Designing a nanobody against ribosomal protein uL29

The target is large ribosomal subunit protein uL29 from Bacteroidota: MKKKGMDLKDLTLQELQDKLQEERASLTRMRFDHAVSPIESPADLNRKRKDVARVLTELRARELNANNAQ

The starting nanobody, numbered sequentially rather than by an antibody scheme, is: DVQLVESGGGLVQPGGSLRLSCAASGRSISNLYHGWFRQAPGKAREFVVAIDRDGVTYDAVSLEGRFTISRDNAKNTVYLQINSLRPEDTAVYYCASLLVVLNPDSSGEDITLYWGQGTLVTVSS

In silico complex, binder last:
Amino acid sequence: MKKKGMDLKDLTLQELQDKLQEERASLTRMRFDHAVSPIESPADLNRKRKDVARVLTELRARELNANNAQ
Amino acid sequence: DVQLVESGGGLVQPGGSLRLSCAASGRSISNLYHGWFRQAPGKAREFVVAIDRDGVTYDAVSLEGRFTISRDNAKNTVYLQINSLRPEDTAVYYCASLLVVLNPDSSGEDITLYWGQGTLVTVSS
């Protein structure tokens, strides 16, 4: 599921954490690649940054829901 | 406004290990992204490994996990641990850092790249 707006709610907590690590690593590599040889479209950087933010938002939502279930 | 100074290069035997250091000044390394690149004789400079501000790392797949980036914020220093050295690892190794500033309107990032002077690693029997 690599389309924009991927449904993160189907992932387990561990899968979300793994996904966060993957997306952050990819973003860091893209930033270095852009700095060394600017990419033709900055939209890819912006999209990846938003993908990281979506994963972080879902992780935070899960933290809040776990606290509320107590 | 960031200066990077590499050290720790030298002559090593195949199978050996080496730790390179990259001392930074001008800004705290905790606010920067860091990476290592290398340039073998007659070849283009190539990516080795990077670390983000939260400690997430990315390495080049072809290097088989032999290269590990780390940092010591108290010493403002970034490290590269190189294990199981091979003759093809002979290169000048460069420390790199990125300063990333987000555009307030979310339209993009301003990225500034800083390089060190390089430190030579020679692997020969």
């Amino acid at each position: 599921m690599k389309k924009k707006g991927m449904d993160l709610k189907d992932l387990t907590l561990q899968e979300l954490q793994d996904k966060l690590q993957e997306e952050r690593a990819s973003l860091t590599r893209m930033r270095f690649d852009h700095a060394v040889s600017p990419i033709e479209s900055p939209a890819d950087l912006n999209r990846k940054r938003k993908d990281v933010a979506r994963v972080l938002t879902e992780l935070r939502a899960r933290e809040l829901n776990a606290n509320n279930a107590q | 406004d960031v200066q990077l100074v590499e050290s720790g290069g030298g002559l090593v035997q195949p199978g050996g290990s080496l730790r390179l250091s990259c001392a930074a000044s001008g800004r705290s390394i905790s606010n920067l992204y860091h990476g290592w690149f290398r340039q073998a004789p007659g070849k283009a400079r190539e990516f080795v490994v990077a670390i983000d501000r939260d400690g997430v790392t990315y390495d080049a797949v072809s290097l088989e996990g032999r290269f590990t980036i780390s940092r010591d914020n108290a010493k403002n220093t970034v490290y590269l641990q190189i294990n199981s050295l091979r003759p093809e690892d002979t290169a000048v190794y460069y420390c790199a850092s990125l300063l990333v500033v987000l555009n307030p309107d979310s339209s993009g990032e301003d990225i500034t790249l800083y390089w060190g002077q390089g430190t030579l690693v020679t692997v020969s029997s």

None of these binders has been made or tested; their structures and binding effects are all predictions.

Is N103->F a favourable change for binding? Yes, it is predicted to be favourable, and this mutant becomes the best design so far. Neither asparagine nor phenylalanine at this CDR3 position keeps a steady contact with the target. Nearby, binder S106 gains a backbone hydrogen bond to target R49, while binder E109 stops resting against that arginine but keeps its salt bridge. The benefit may therefore be indirect, arising from how the loop sits.

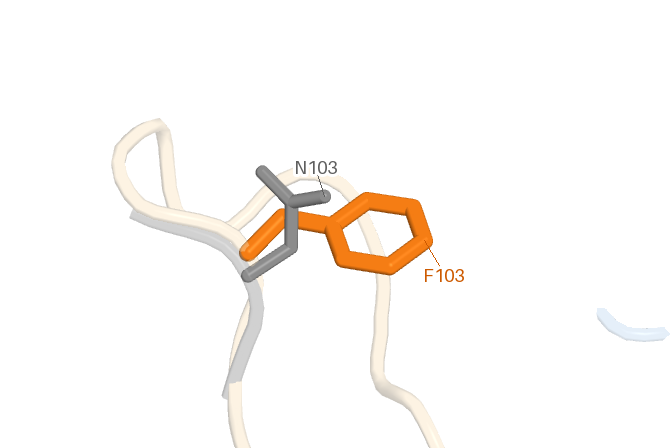
N103->F, with the old side chain gray and the new one orange; target residues, blue in the close-ups, are too distant to appear here. Only one of the repeated predictions is pictured each time, with dashes for its possible hydrogen bonds; the text counts only contacts that most of the models share.

Is G35->Q + S107->E likely to gain or lose affinity? It is predicted to lose a great deal. Binder G35 in CDR1 grazes target F32, and binder S107 makes a backbone hydrogen bond to target N46. The mutant cannot be placed reliably on the target. Glutamine may crowd the phenylalanine ring, though either swap could be responsible.

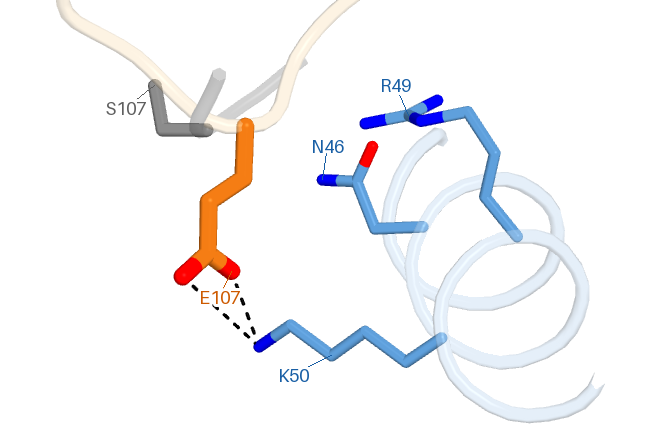
S107->E beside target N46, R49 and K50.

How would affinity compare if the best design so far differed only by G55->W? Predicted affinity is roughly unchanged, and the swap is not kept. Neither residue at this CDR2 position holds a contact with the target, so the large ring apparently adds nothing to the interface.

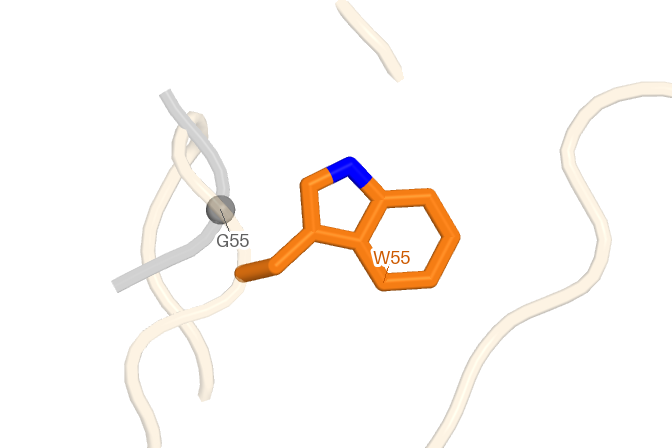
G55->W, with no target residue near enough to draw.

Would you expect Y33->S + G108->E to loosen the binder's hold? Yes, the modelled hold loosens. Binder Y33 in CDR1 hydrogen-bonds to target R31 and lies against target F32, whereas serine loses the bond and only brushes the ring. In CDR3, the new E108 meets target P42, and binder E109 and L113 gain contact with target R49 and F32, respectively. These additions may be too little to replace the tyrosine, although the swaps are not tested apart.

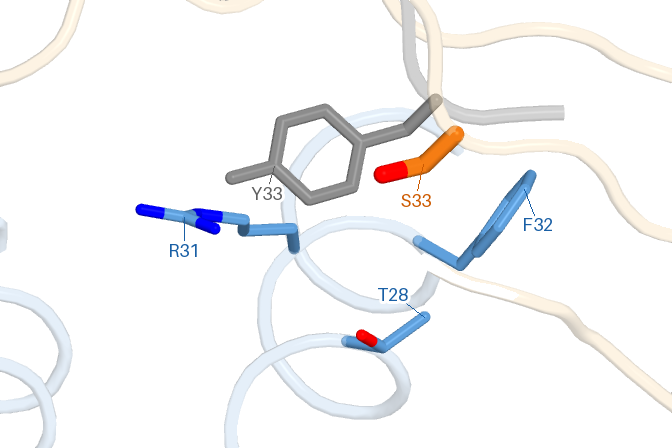
Y33->S with target T28, R31 and F32.

Does L98->F + I111->V impair binding? Yes, predicted binding is severely impaired. In CDR3, L98 nestles against target R31 and F32, and I111 also leans on R31. No dependable bound arrangement emerges for the mutant. Both swaps preserve hydrophobic character, which suggests that side-chain shape matters here too.

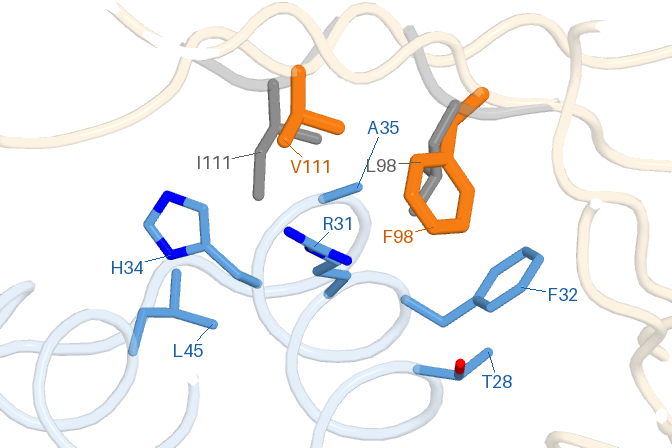
L98->F + I111->V among target T28, R31, F32, H34, A35 and L45.

Could A50->F + L98->F be called a favourable change? No, it is computed to be strongly unfavourable. Binder A50 in CDR2 and L98 both touch target F32. Larger aromatic side chains might fill the space that this target ring needs, but the mutant's placement is too uncertain to show it.

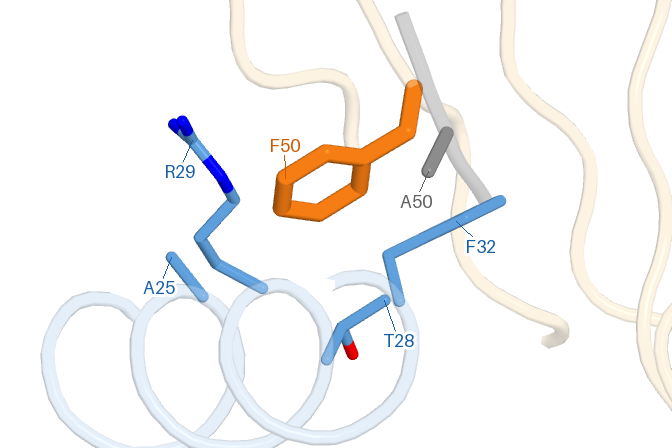
A50->F with target A25, T28, R29 and F32.

Should G108->L gain or lose affinity? It is expected to lose affinity. Binder G108 lightly touches target N46 and R49, and leucine keeps only the faint contact with R49. Glycine permits backbone shapes that other residues resist, so CDR3 may need it here, which would also fit the earlier mutant carrying glutamate at this position.

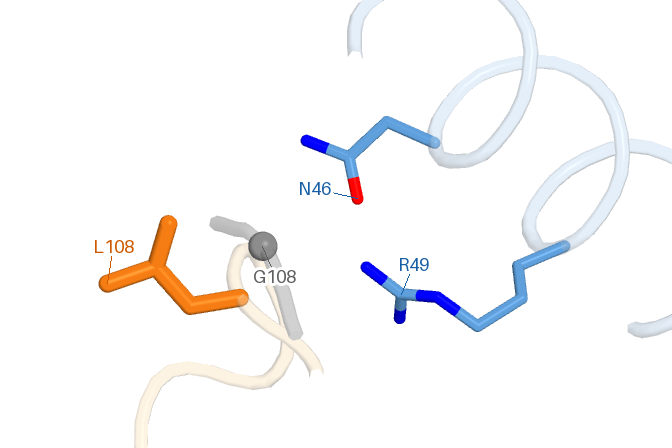
G108->L near target N46 and R49.

How would a version carrying E109->F + I111->L compare? Its predicted affinity is lower than that of the best design so far. Binder E109 forms salt bridges with target R31 and R49, which phenylalanine trades for contact with target H34, P42 and L45. Leucine at binder position 111 keeps target R31 and adds H34 and A35, while binder L113 reaches target F32. The extra packing plausibly fails to repay the lost charge pairing, though the leucine may share the blame.

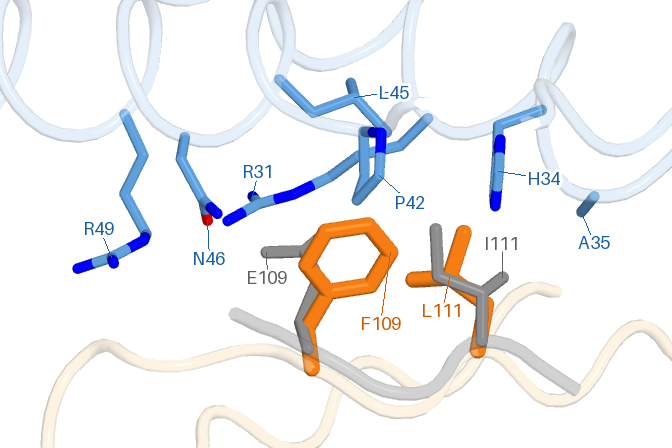
E109->F + I111->L with target R31, H34, A35, P42, L45, N46 and R49.

Would Y33->Q + L113->Y loosen the hold on the target? Yes, a looser hold is predicted. Beforehand, binder Y33 engages target R31 and F32, and L113 in CDR3 covers target A35 and V36. Glutamine lacks an aromatic face, and tyrosine may be bulky for that small hydrophobic patch, but without a trustworthy model of the complex both ideas remain guesses.

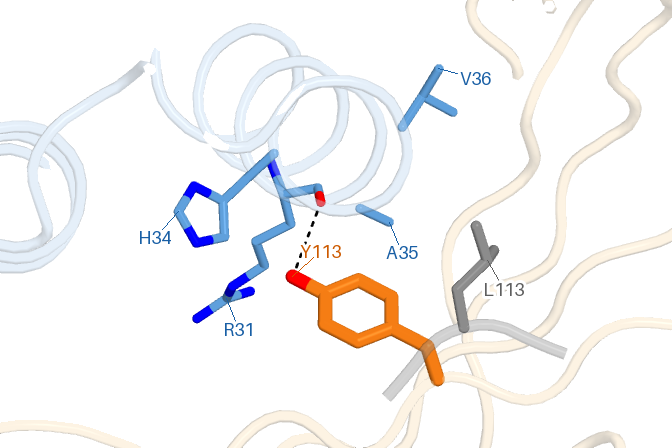
L113->Y beside target R31, H34, A35 and V36.

Does L98->M + V100->Y impair binding? Yes, modelled binding suffers greatly. Binder L98 and V100 both sit against target R31, with L98 also meeting target F32. The mutant's contacts cannot be assigned with confidence. A flexible methionine and a much larger tyrosine may upset the close fit around the arginine.

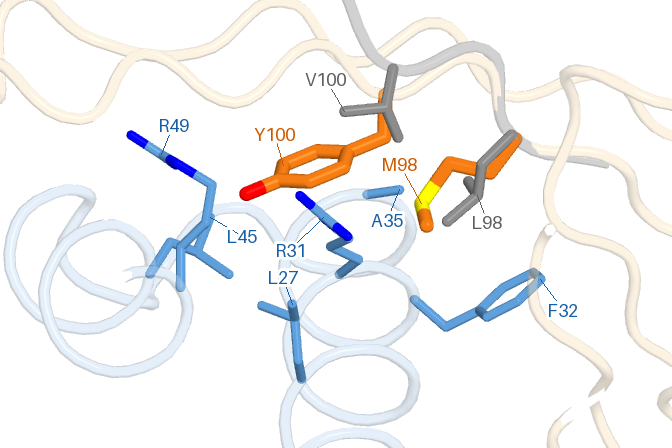
L98->M + V100->Y laid onto the earlier design's pose, with target L27, R31, F32, A35, L45 and R49.

Is D52->S + L98->Y favourable for binding? No, the prediction is very unfavourable. D52 in CDR2 forms a salt bridge with target R24, which neutral serine cannot make. Tyrosine also brings bulk and a hydroxyl to where binder L98 meets target R31 and F32. Either could hurt, and the mutant finds no convincing position on the target.

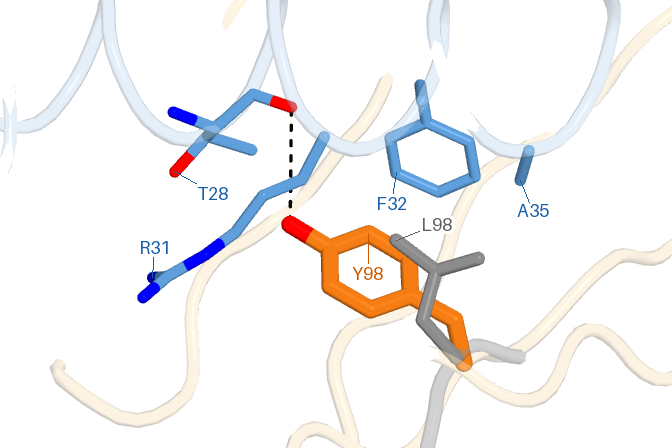
L98->Y with target T28, R31, F32 and A35.

Is L102->Y likely to gain or lose affinity? A loss is predicted. Leucine at this CDR3 position only skims target R31 and R49. Tyrosine presses more fully on R49, but the backbone hydrogen bond from binder S106 to that arginine disappears. The new contact seems to cost a more useful one.

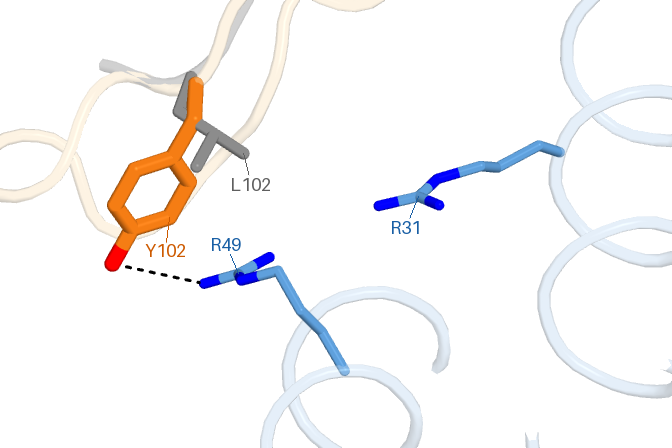
L102->Y next to target R31 and R49.

How would affinity compare with V100->A + I111->V in place? It is computed to be lower. Binder V100 and I111 both contact target R31, and each swap shortens a side chain. That may leave the arginine less snugly enclosed, although how this mutant sits on the target is unresolved.

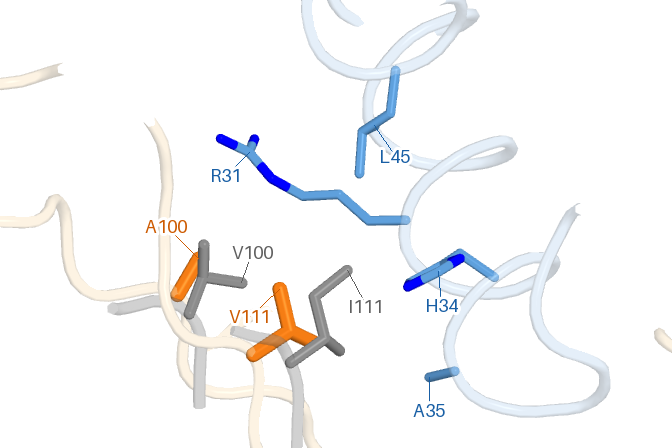
V100->A + I111->V with target R31, H34, A35 and L45.

Would you expect V56->I + L98->V to loosen the hold? Yes, it loosens in the prediction. In CDR2, isoleucine keeps the contact of V56 with target R24 and adds target Q21, while binder I111 picks up target A35. The shorter valine at binder position 98 still meets target F32 but no longer reaches R31. That loss is a plausible cause, though it is not isolated.

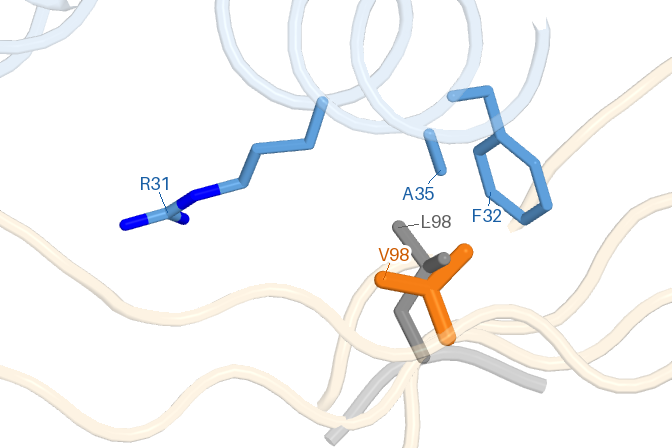
L98->V beside target R31, F32 and A35.

Does L98->R + L113->P impair binding? Yes, the predicted damage is large. Binder L98 provides a hydrophobic surface for target R31 and F32, as binder L113 does for target A35 and V36. Arginine could repel target R31, and proline could distort the end of CDR3, but there is no reliable complex in which to check.

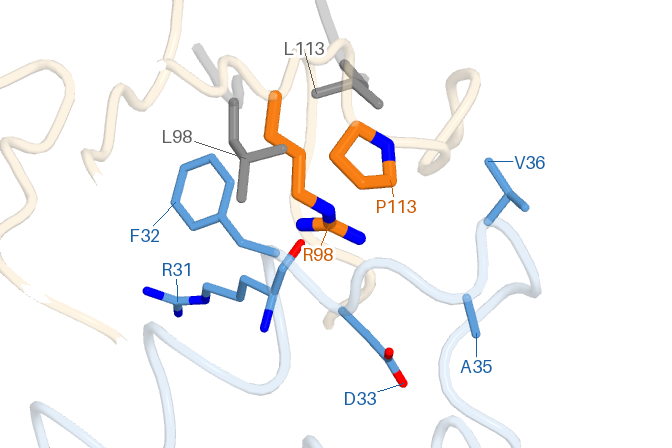
L98->R + L113->P among target R31, F32, D33, A35 and V36.

Is D52->F a favourable change? No, it is predicted to be highly unfavourable. Phenylalanine cannot replace the salt bridge from binder D52 to target R24, and the mutant has no well-defined binding mode. This lone swap points to the position's importance, although lost charge and added bulk could both contribute.

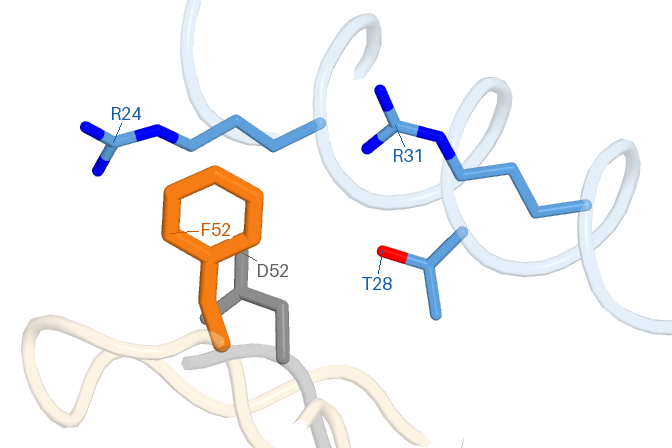
D52->F with target R24, T28 and R31.

Is L102->P likely to gain or lose affinity? Probably neither: predicted affinity holds, and the swap is not carried forward. Proline gives up the glancing contacts of binder L102 with target R31 and R49. Together with the tyrosine mutant, this suggests that those contacts matter less than leaving neighbouring interactions undisturbed.

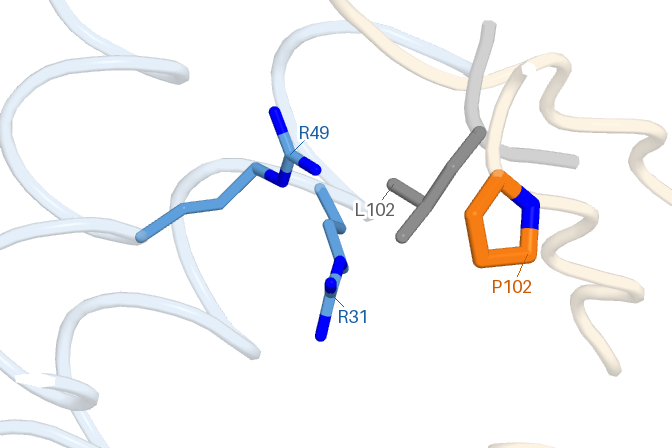
L102->P near target R31 and R49.

How would a version differing only by H34->M + Y58->A compare? Its predicted affinity is much higher, and it becomes the best design so far, retaining N103->F. At binder position 34 in CDR1, methionine grazes target F32 just as histidine does. In CDR2, Y58 contacts target A25 and R29 and hydrogen-bonds to R29, whereas alanine keeps only A25. The contacts do not explain the gain. A smaller residue might let the target seat better, or methionine might support CDR1, but neither swap can take the credit alone.

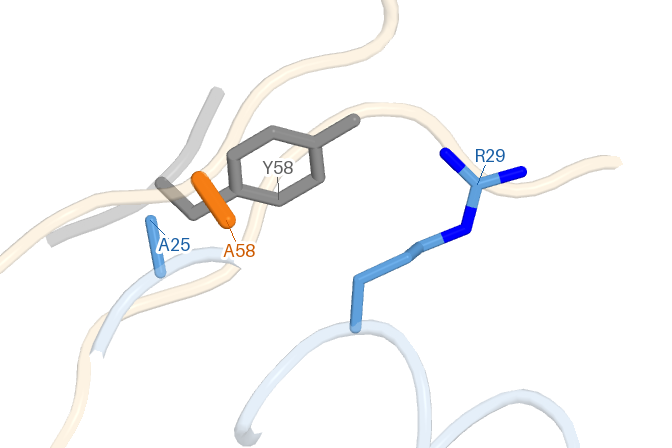
Y58->A beside target A25 and R29.

Would you expect G35->V to loosen this binder's hold? Yes, the modelled hold is far looser. Valine makes fuller contact with target F32 than glycine does, and binder L113 also gains contact with that ring. As the earlier glutamine mutant also fares badly, the empty space beside glycine may be what accommodates the phenylalanine.

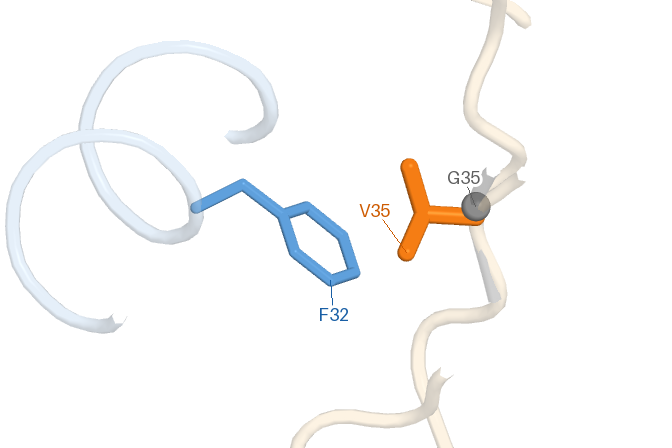
G35->V next to target F32.

The best design overall carries H34->M + Y58->A + N103->F. It is predicted to bind far better than the start, with moderate confidence in its modelled interface.

Its sequence is: DVQLVESGGGLVQPGGSLRLSCAASGRSISNLYMGWFRQAPGKAREFVVAIDRDGVTADAVSLEGRFTISRDNAKNTVYLQINSLRPEDTAVYYCASLLVVLFPDSSGEDITLYWGQGTLVTVSS

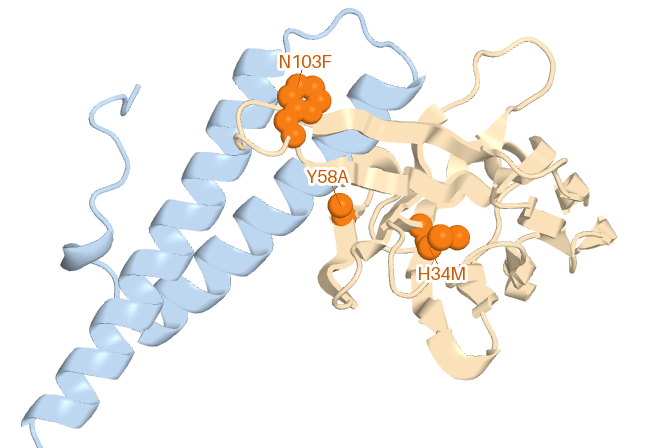
The whole final complex, with the target pale blue, the binder pale orange and the side chains from H34->M + Y58->A + N103->F as orange spheres.

What does this target want from a binder? The predictions favour a close hydrophobic fit around target R31 and F32 on their helix. Binder Y33 supplies an aromatic ring and a hydrogen bond, L98, V100 and I111 supply aliphatic surfaces, and small G35 and A50 appear to leave room for the target's phenylalanine. Binder F37, L113 and W115 extend the hydrophobic cover over target V36. Around this core, the predictions favour acidic side chains facing the target's arginines: binder D52 and D54 at R24, and binder E109 at R31 and R49. Binder S106 and S107 add backbone hydrogen bonds to target R49 and N46.

The predictions also favour binder F103, and M34 together with A58, although direct contacts do not account for these gains. They argue against enlarging binder G35 or G108, putting tyrosine at position 102, or trading salt bridges for hydrophobic contact. Every mutant that replaces binder Y33 or L98 also falls behind, always alongside another swap, so keeping both is the cautious choice.